Client: The target is a bacterial cupin domain-containing protein: MVVEFRFAEKGAEGKLHHHPHIQSTYVKSGRFEFSVDGEKTIVKAGDSFVIPSNVVHGCVCLEPGELIDSFTPRRDDFLV

The starting minibinder is: QSITQIIRDGNLQIEFRVEDGKVIATLTLTKPKPLTSKQIRRFKRLVRRKARENGLSLDDVILIFELTKETSKYFAPFIQ

Modelled complex:
Amino acid sequence: MVVEFRFAEKGAEGKLHHHPHIQSTYVKSGRFEFSVDGEKTIVKAGDSFVIPSNVVHGCVCLEPGELIDSFTPRRDDFLV
Amino acid sequence: QSITQIIRDGNLQIEFRVEDGKVIATLTLTKPKPLTSKQIRRFKRLVRRKARENGLSLDDVILIFELTKETSKYFAPFIQ
């Protein structure tokens, strides 16, 4: 299971949250400001990073684009 | 020729595509308001059913969330 977040416009947000799943994020396109454990970083197309279990994170879209997320373990809570 | 199926449940629109051994479900909110528990449960059931009907597993599911400035915060219940 792959999860994509398509941000249609500047200012669209991925709300701050946390989960027990380890998250791998790939920036397919666009530019985003990520907050990870309170630390802000600008990421762009081609960048990737890992968010550890239960770390609070979120983002703001700076340039429209897509994030591709995968999780360990699988995020069955999206579908079950 | 993978014809899409579009299902609308209030402000939640779900577009299904089946191609290349994947079930692709694209979610859009047509109005900036919260989703009900019933809408969330129905979405999960529809995705699982689409996978089963095509002989596919949840590993073969791609979820695409379309986020706008006005609607992105209302996807939080899915991302809990």

Consultant: All structures and binding outcomes here are computed predictions, not experimental measurements.

Client: What does R48→D + L58→M do to the binder?

Consultant: R48, in the first helix, hydrogen-bonds to the backbone of target L79, while loop residue L58 rests against target R74 and L79. Predicted affinity falls. D48 has no stable partner, and M58 keeps only the L79 contact. Aspartate may be too short to replace arginine, though either swap could be responsible.

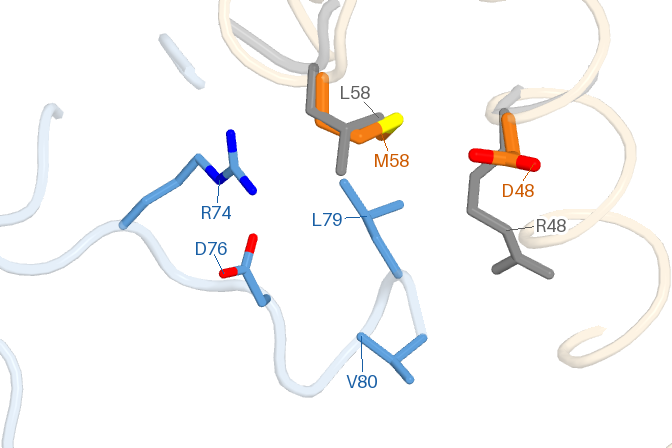
R48→D + L58→M, with old side chains gray, new ones orange, and target R74, D76, L79 and V80 blue. Throughout, dashed lines are the polar contacts of just the one model drawn; a bond that most other predictions lack is treated as absent in the text.

Client: What about L63→I + T68→E?

Consultant: L63, in the fourth strand, pairs its backbone with target V2 and E4 and nestles against target F78 and L79. Loop residue T68 grazes target A8, E9 and A12. This variant is predicted to weaken binding. Both positions keep their partners, but contacts elsewhere slip, including binder F43 with target L79. Isoleucine's branching might fit less well, but the contacts give no clear cause.

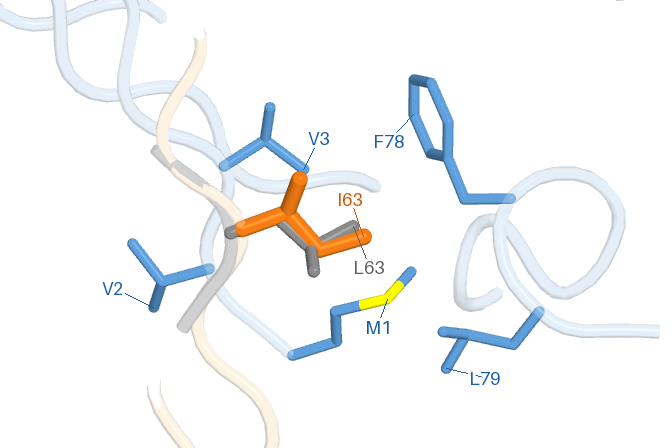
L63→I beside target V2, V3, F78 and L79.

Client: And I40→V?

Consultant: I40 sits in the first helix, with no lasting target contact. Predicted binding is essentially unchanged. Valine also stays clear of the target, so the missing methyl group probably matters little. The starting sequence remains the best design so far.

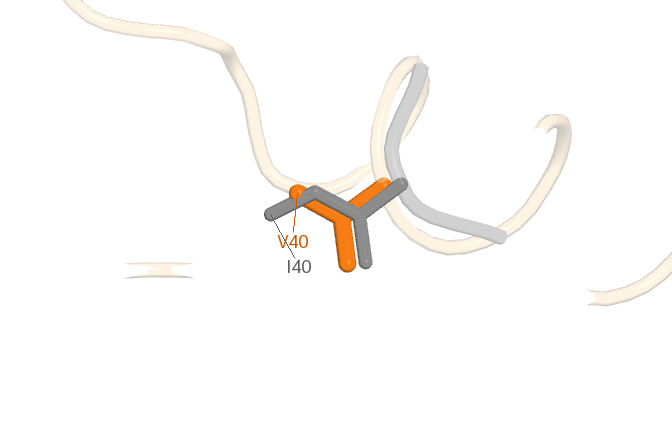
I40→V, with no target residue near enough to show.

Client: How does L63→R + K69→I fare?

Consultant: L63 meets the target's hydrophobic F78 and L79. Loop residue K69 touches target E9 and G11 and bonds to E9 through its backbone. Predicted affinity falls sharply. The binder cannot be placed reliably, so its new contacts are unknown. A charge among hydrophobic side chains is a plausible cause, though the swaps are not separated.

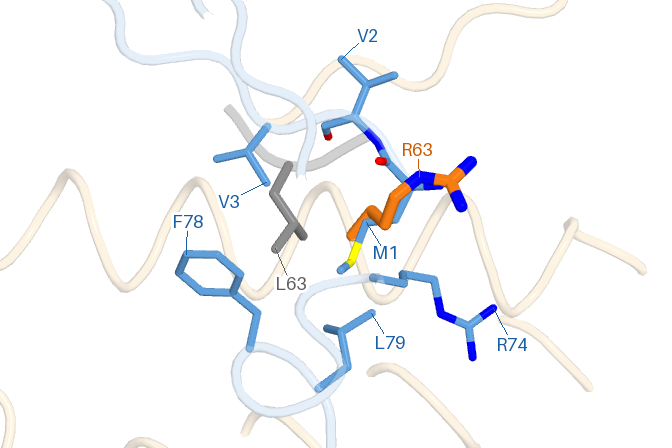
L63→R overlaid on the earlier pose, near target V3, R74, F78 and L79.

Client: What happens with L63→Y + S72→A?

Consultant: Besides that same leucine, this replaces a loop serine that hydrogen-bonds to the backbone of target E13. The calculation strongly disfavors it. Y63 still reaches target F78 and L79 and adds M1 and V3, but loses the backbone bond to V2. A72 gives up the E13 bond. Tyrosine's bulk and serine's lost hydroxyl may both contribute.

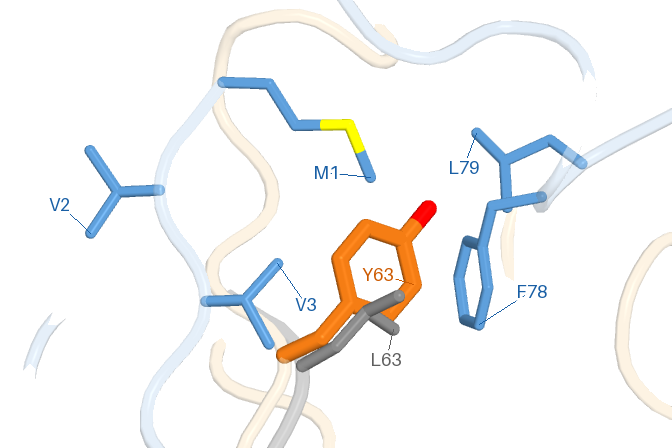
L63→Y among target M1, V2, V3, F78 and L79.

Client: And L63→K alone?

Consultant: This isolates the leucine that links the strand pairing to target F78 and L79. Predicted binding is greatly reduced. The binder shifts, K63 retains only its backbone bond to target E4, and binder F43 and K44 lose contacts with the target's D77–L79 helix. The site apparently needs a hydrophobic side chain.

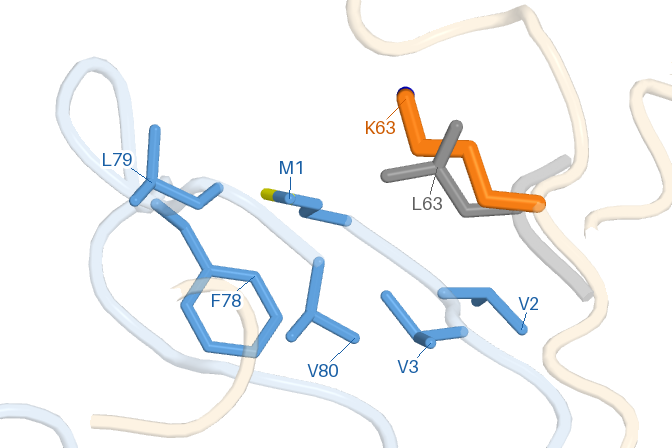
L63→K near target V2, V3, F78 and L79.

Client: What comes of E66→N + I79→V?

Consultant: E66, in the fourth strand, forms a salt bridge with target R6. Loop residue I79 touches target F5 and H17, and its backbone bonds to target R75. Predicted affinity rises, making this the best design so far, and both swaps carry forward. N66 only brushes R6, while V79 trades F5 for target K15 and keeps the rest. Binder Q80 now reaches F5 and bonds to target H19. The tail may settle better, although neither swap can take the credit alone.

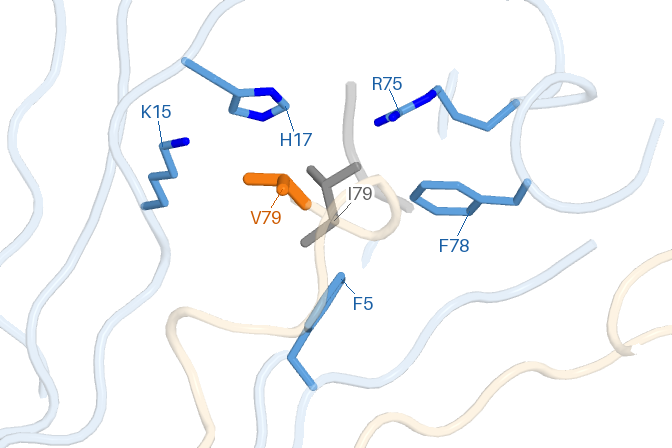
I79→V with target F5, K15, H17 and R75.

Client: What does the binder's F78→D do?

Consultant: This loop phenylalanine lies against the target's own F78. The swap is expected to reduce affinity substantially. D78 finds no lasting partner, and neighboring V79 loses target K15 and H17. The ring probably anchors the binder's tail through a hydrophobic contact that aspartate cannot supply.

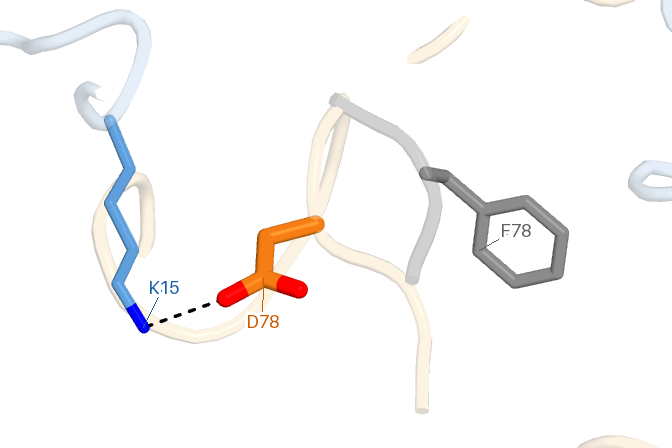
F78→D near target K15, with the old binder overlaid on the new pose.

Client: How about T68→S + V79→Q?

Consultant: T68 skims target A8, E9 and A12, while V79 contacts target K15, H17 and R75. Predicted affinity holds about level, and neither swap is kept. Serine makes the same light contacts, and Q79 retains H17 and the backbone bond to R75. That bond needs no particular side chain, which may explain the tolerance.

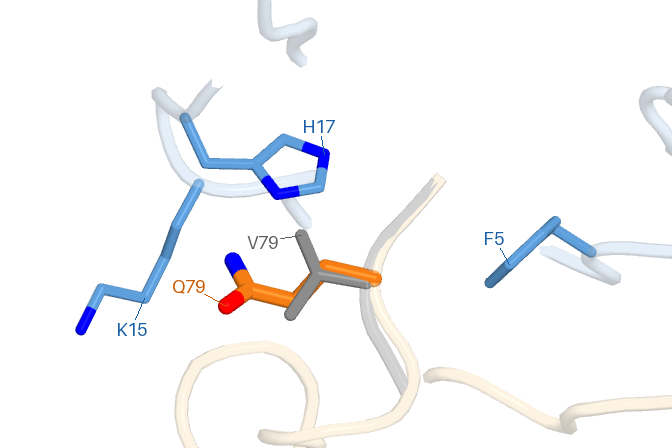
V79→Q beside target F5, K15 and H17.

Client: And Q5→E?

Consultant: Q5, in the binder's first strand, has no steady partner on the target. The calculation shows no real preference, so glutamine stays. Glutamate makes no contact either, suggesting that its charge is too remote to matter.

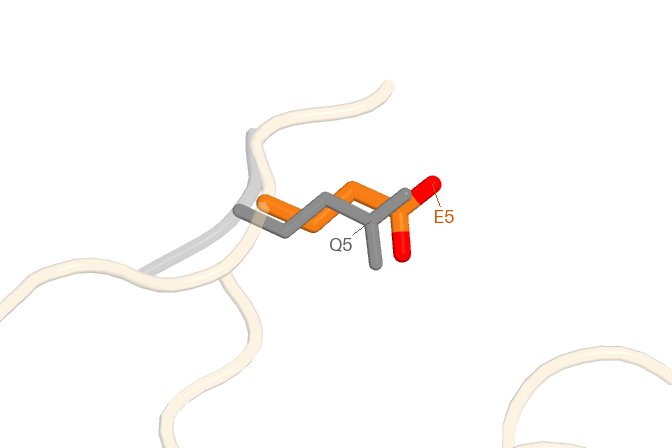
Q5→E, with no target residue within drawing range.

Client: What is the result of K69→R + V79→P?

Consultant: K69 lies along target E9 and G11, and V79 against target K15 and H17. Predicted binding is about the same, so the best design so far stands. R69 keeps E9 and exchanges G11 for a bond to the backbone of target K10. P79 keeps H17 and its bond to target R75. Preserved backbone bonds probably cushion both swaps.

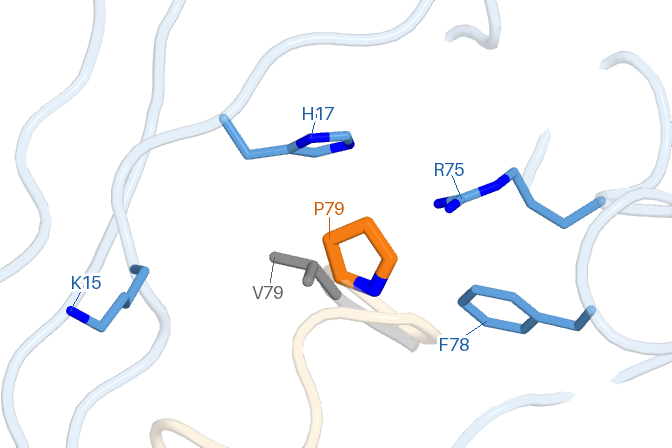
V79→P with target K15, H17, R75 and F78.

Client: What about D59→Y + K69→A?

Consultant: Loop residue D59 makes a salt bridge with target R74 and a backbone bond with target M1. K69 contacts target E9 and G11. The pair is disfavored by the calculation. Both backbone bonds survive, but Y59 merely leans on R74, and A69 loses G11. The cost could come from the missing charge pair, the shorter side chain at 69, or both.

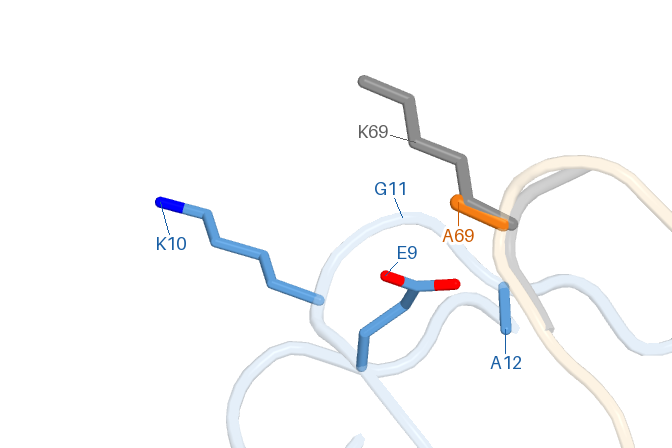
K69→A beside target E9, K10, G11 and A12.

Client: How does F75→M turn out?

Consultant: F75 is a binder loop residue without a stable target contact. The swap is predicted to strengthen binding, and it joins N66 and V79 in the best design so far. M75 has no stable contact either, and binder F43 loosens from target L79, so the contacts do not explain the gain.

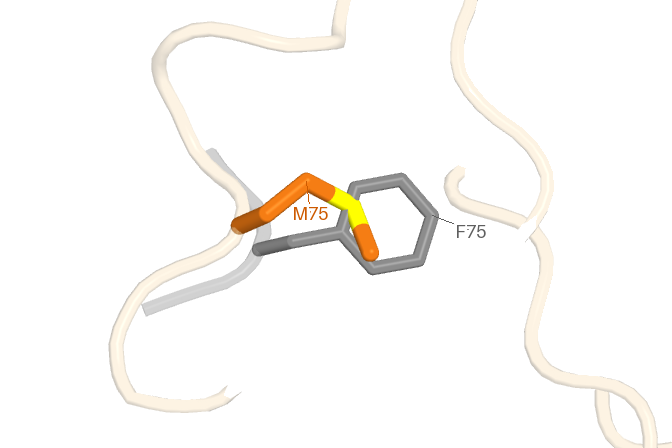
F75→M, with no target residue close enough to appear.

Client: And V47→M + F78→T?

Consultant: V47, in the first helix, touches target L79, and binder F78 meets target F78. Predicted affinity drops steeply. M47 still reaches L79, but T78 loses hold of the target, and binder D59 loses its bond to target M1. Removing the ring is the likely cause, as with F78→D, though methionine may contribute.

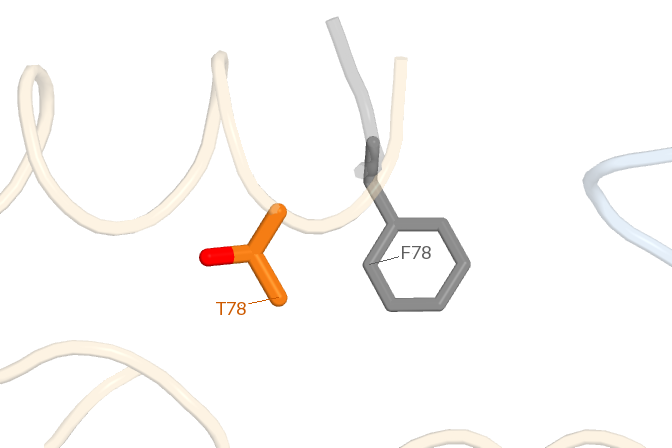
F78→T, with the old binder overlaid on the new pose and no target residue close enough to draw.

Client: What does K44→P do?

Consultant: K44, in the first helix, hydrogen-bonds to the backbone of target D77 and V80 and lies across target F78, L79 and V80. Predicted binding is much weaker. P44 touches only L79, and binder V79 loses target K15, H17 and R75. Proline lacks lysine's reach and amino group, and it may also distort the helix.

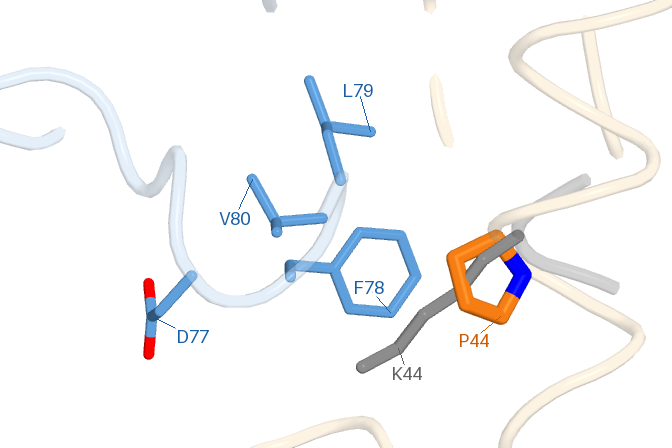
K44→P facing target D77, F78, L79 and V80.

Client: How about K44→W + L63→W?

Consultant: Both original residues contact target F78 and L79, and L63 now touches target V3 too. This variant is expected to reduce affinity greatly. W44 keeps only target F78. W63 lies against target M1 and V3 and still bonds to E4, but loses F78, L79 and the V2 bond. The large rings probably fit poorly, although their separate effects are unknown.

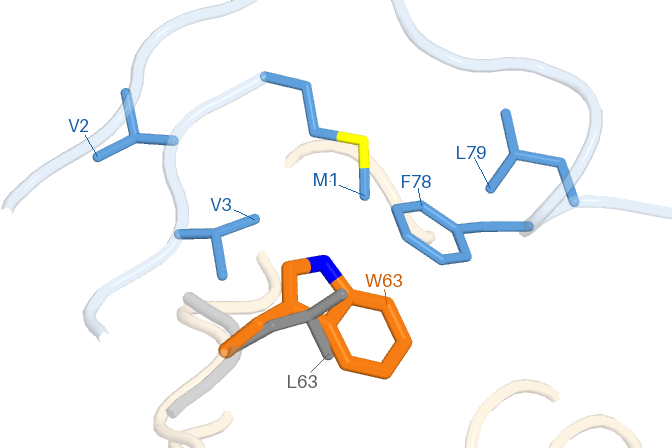
L63→W among target M1, V2, V3, F78 and L79.

Client: And F43→H?

Consultant: F43, in the first helix, makes only glancing contact with target F78 and L79. Predicted affinity falls. H43 just brushes target F78, while binder F78 loses that same residue and L63 loses target V3. The phenylalanine may support the surrounding hydrophobic cluster better than the more polar histidine does.

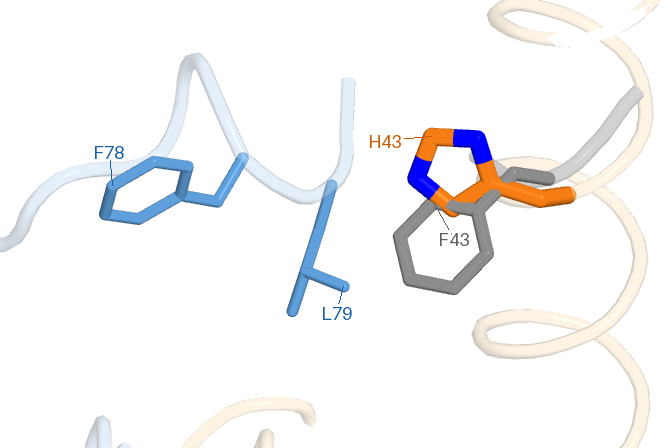
F43→H near target F78 and L79.

Client: Which design is best overall?

Consultant: The one carrying E66→N + F75→M + I79→V, which has a confidently modelled interface and much better predicted binding than the start: QSITQIIRDGNLQIEFRVEDGKVIATLTLTKPKPLTSKQIRRFKRLVRRKARENGLSLDDVILIFNLTKETSKYMAPFVQ

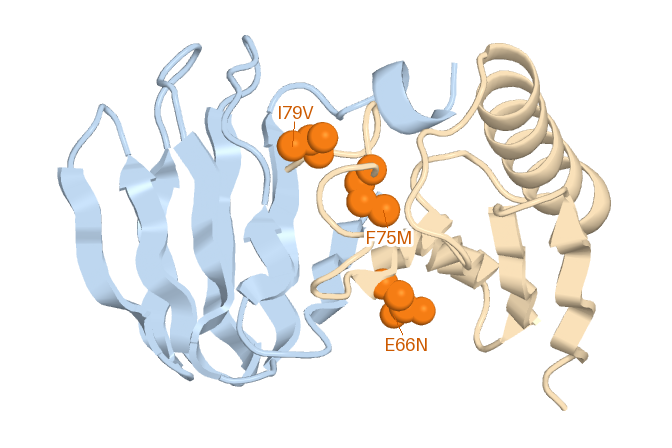
The final complex, with the target pale blue, the binder pale orange, and E66→N + F75→M + I79→V as orange spheres.

Client: What does this target want from a binder?

Consultant: The predictions favor a strand that pairs with the target's V2–A8 stretch through the backbones of binder V61, L63, F65 and L67, all with hydrophobic side chains. They also favor enclosing target F78 and L79 with leucine at binder position 63, aromatic rings at 78 and 43, and a nonpolar residue at 47. Long, positively charged K44 and R48 bond to the target's backbone nearby, and acidic D59 pairs with target R74. In the tail, Q80 bonds to target H17, H19, H57 and D69.

Binder positions 5, 40 and 79 appear tolerant, the salt bridge at 66 seems dispensable, and methionine is preferred to phenylalanine at 75 for unclear reasons. The calculations argue against charge at 63, proline at 44, histidine at 43 and small polar residues at 78, and probably against bulky rings at 44 or 63.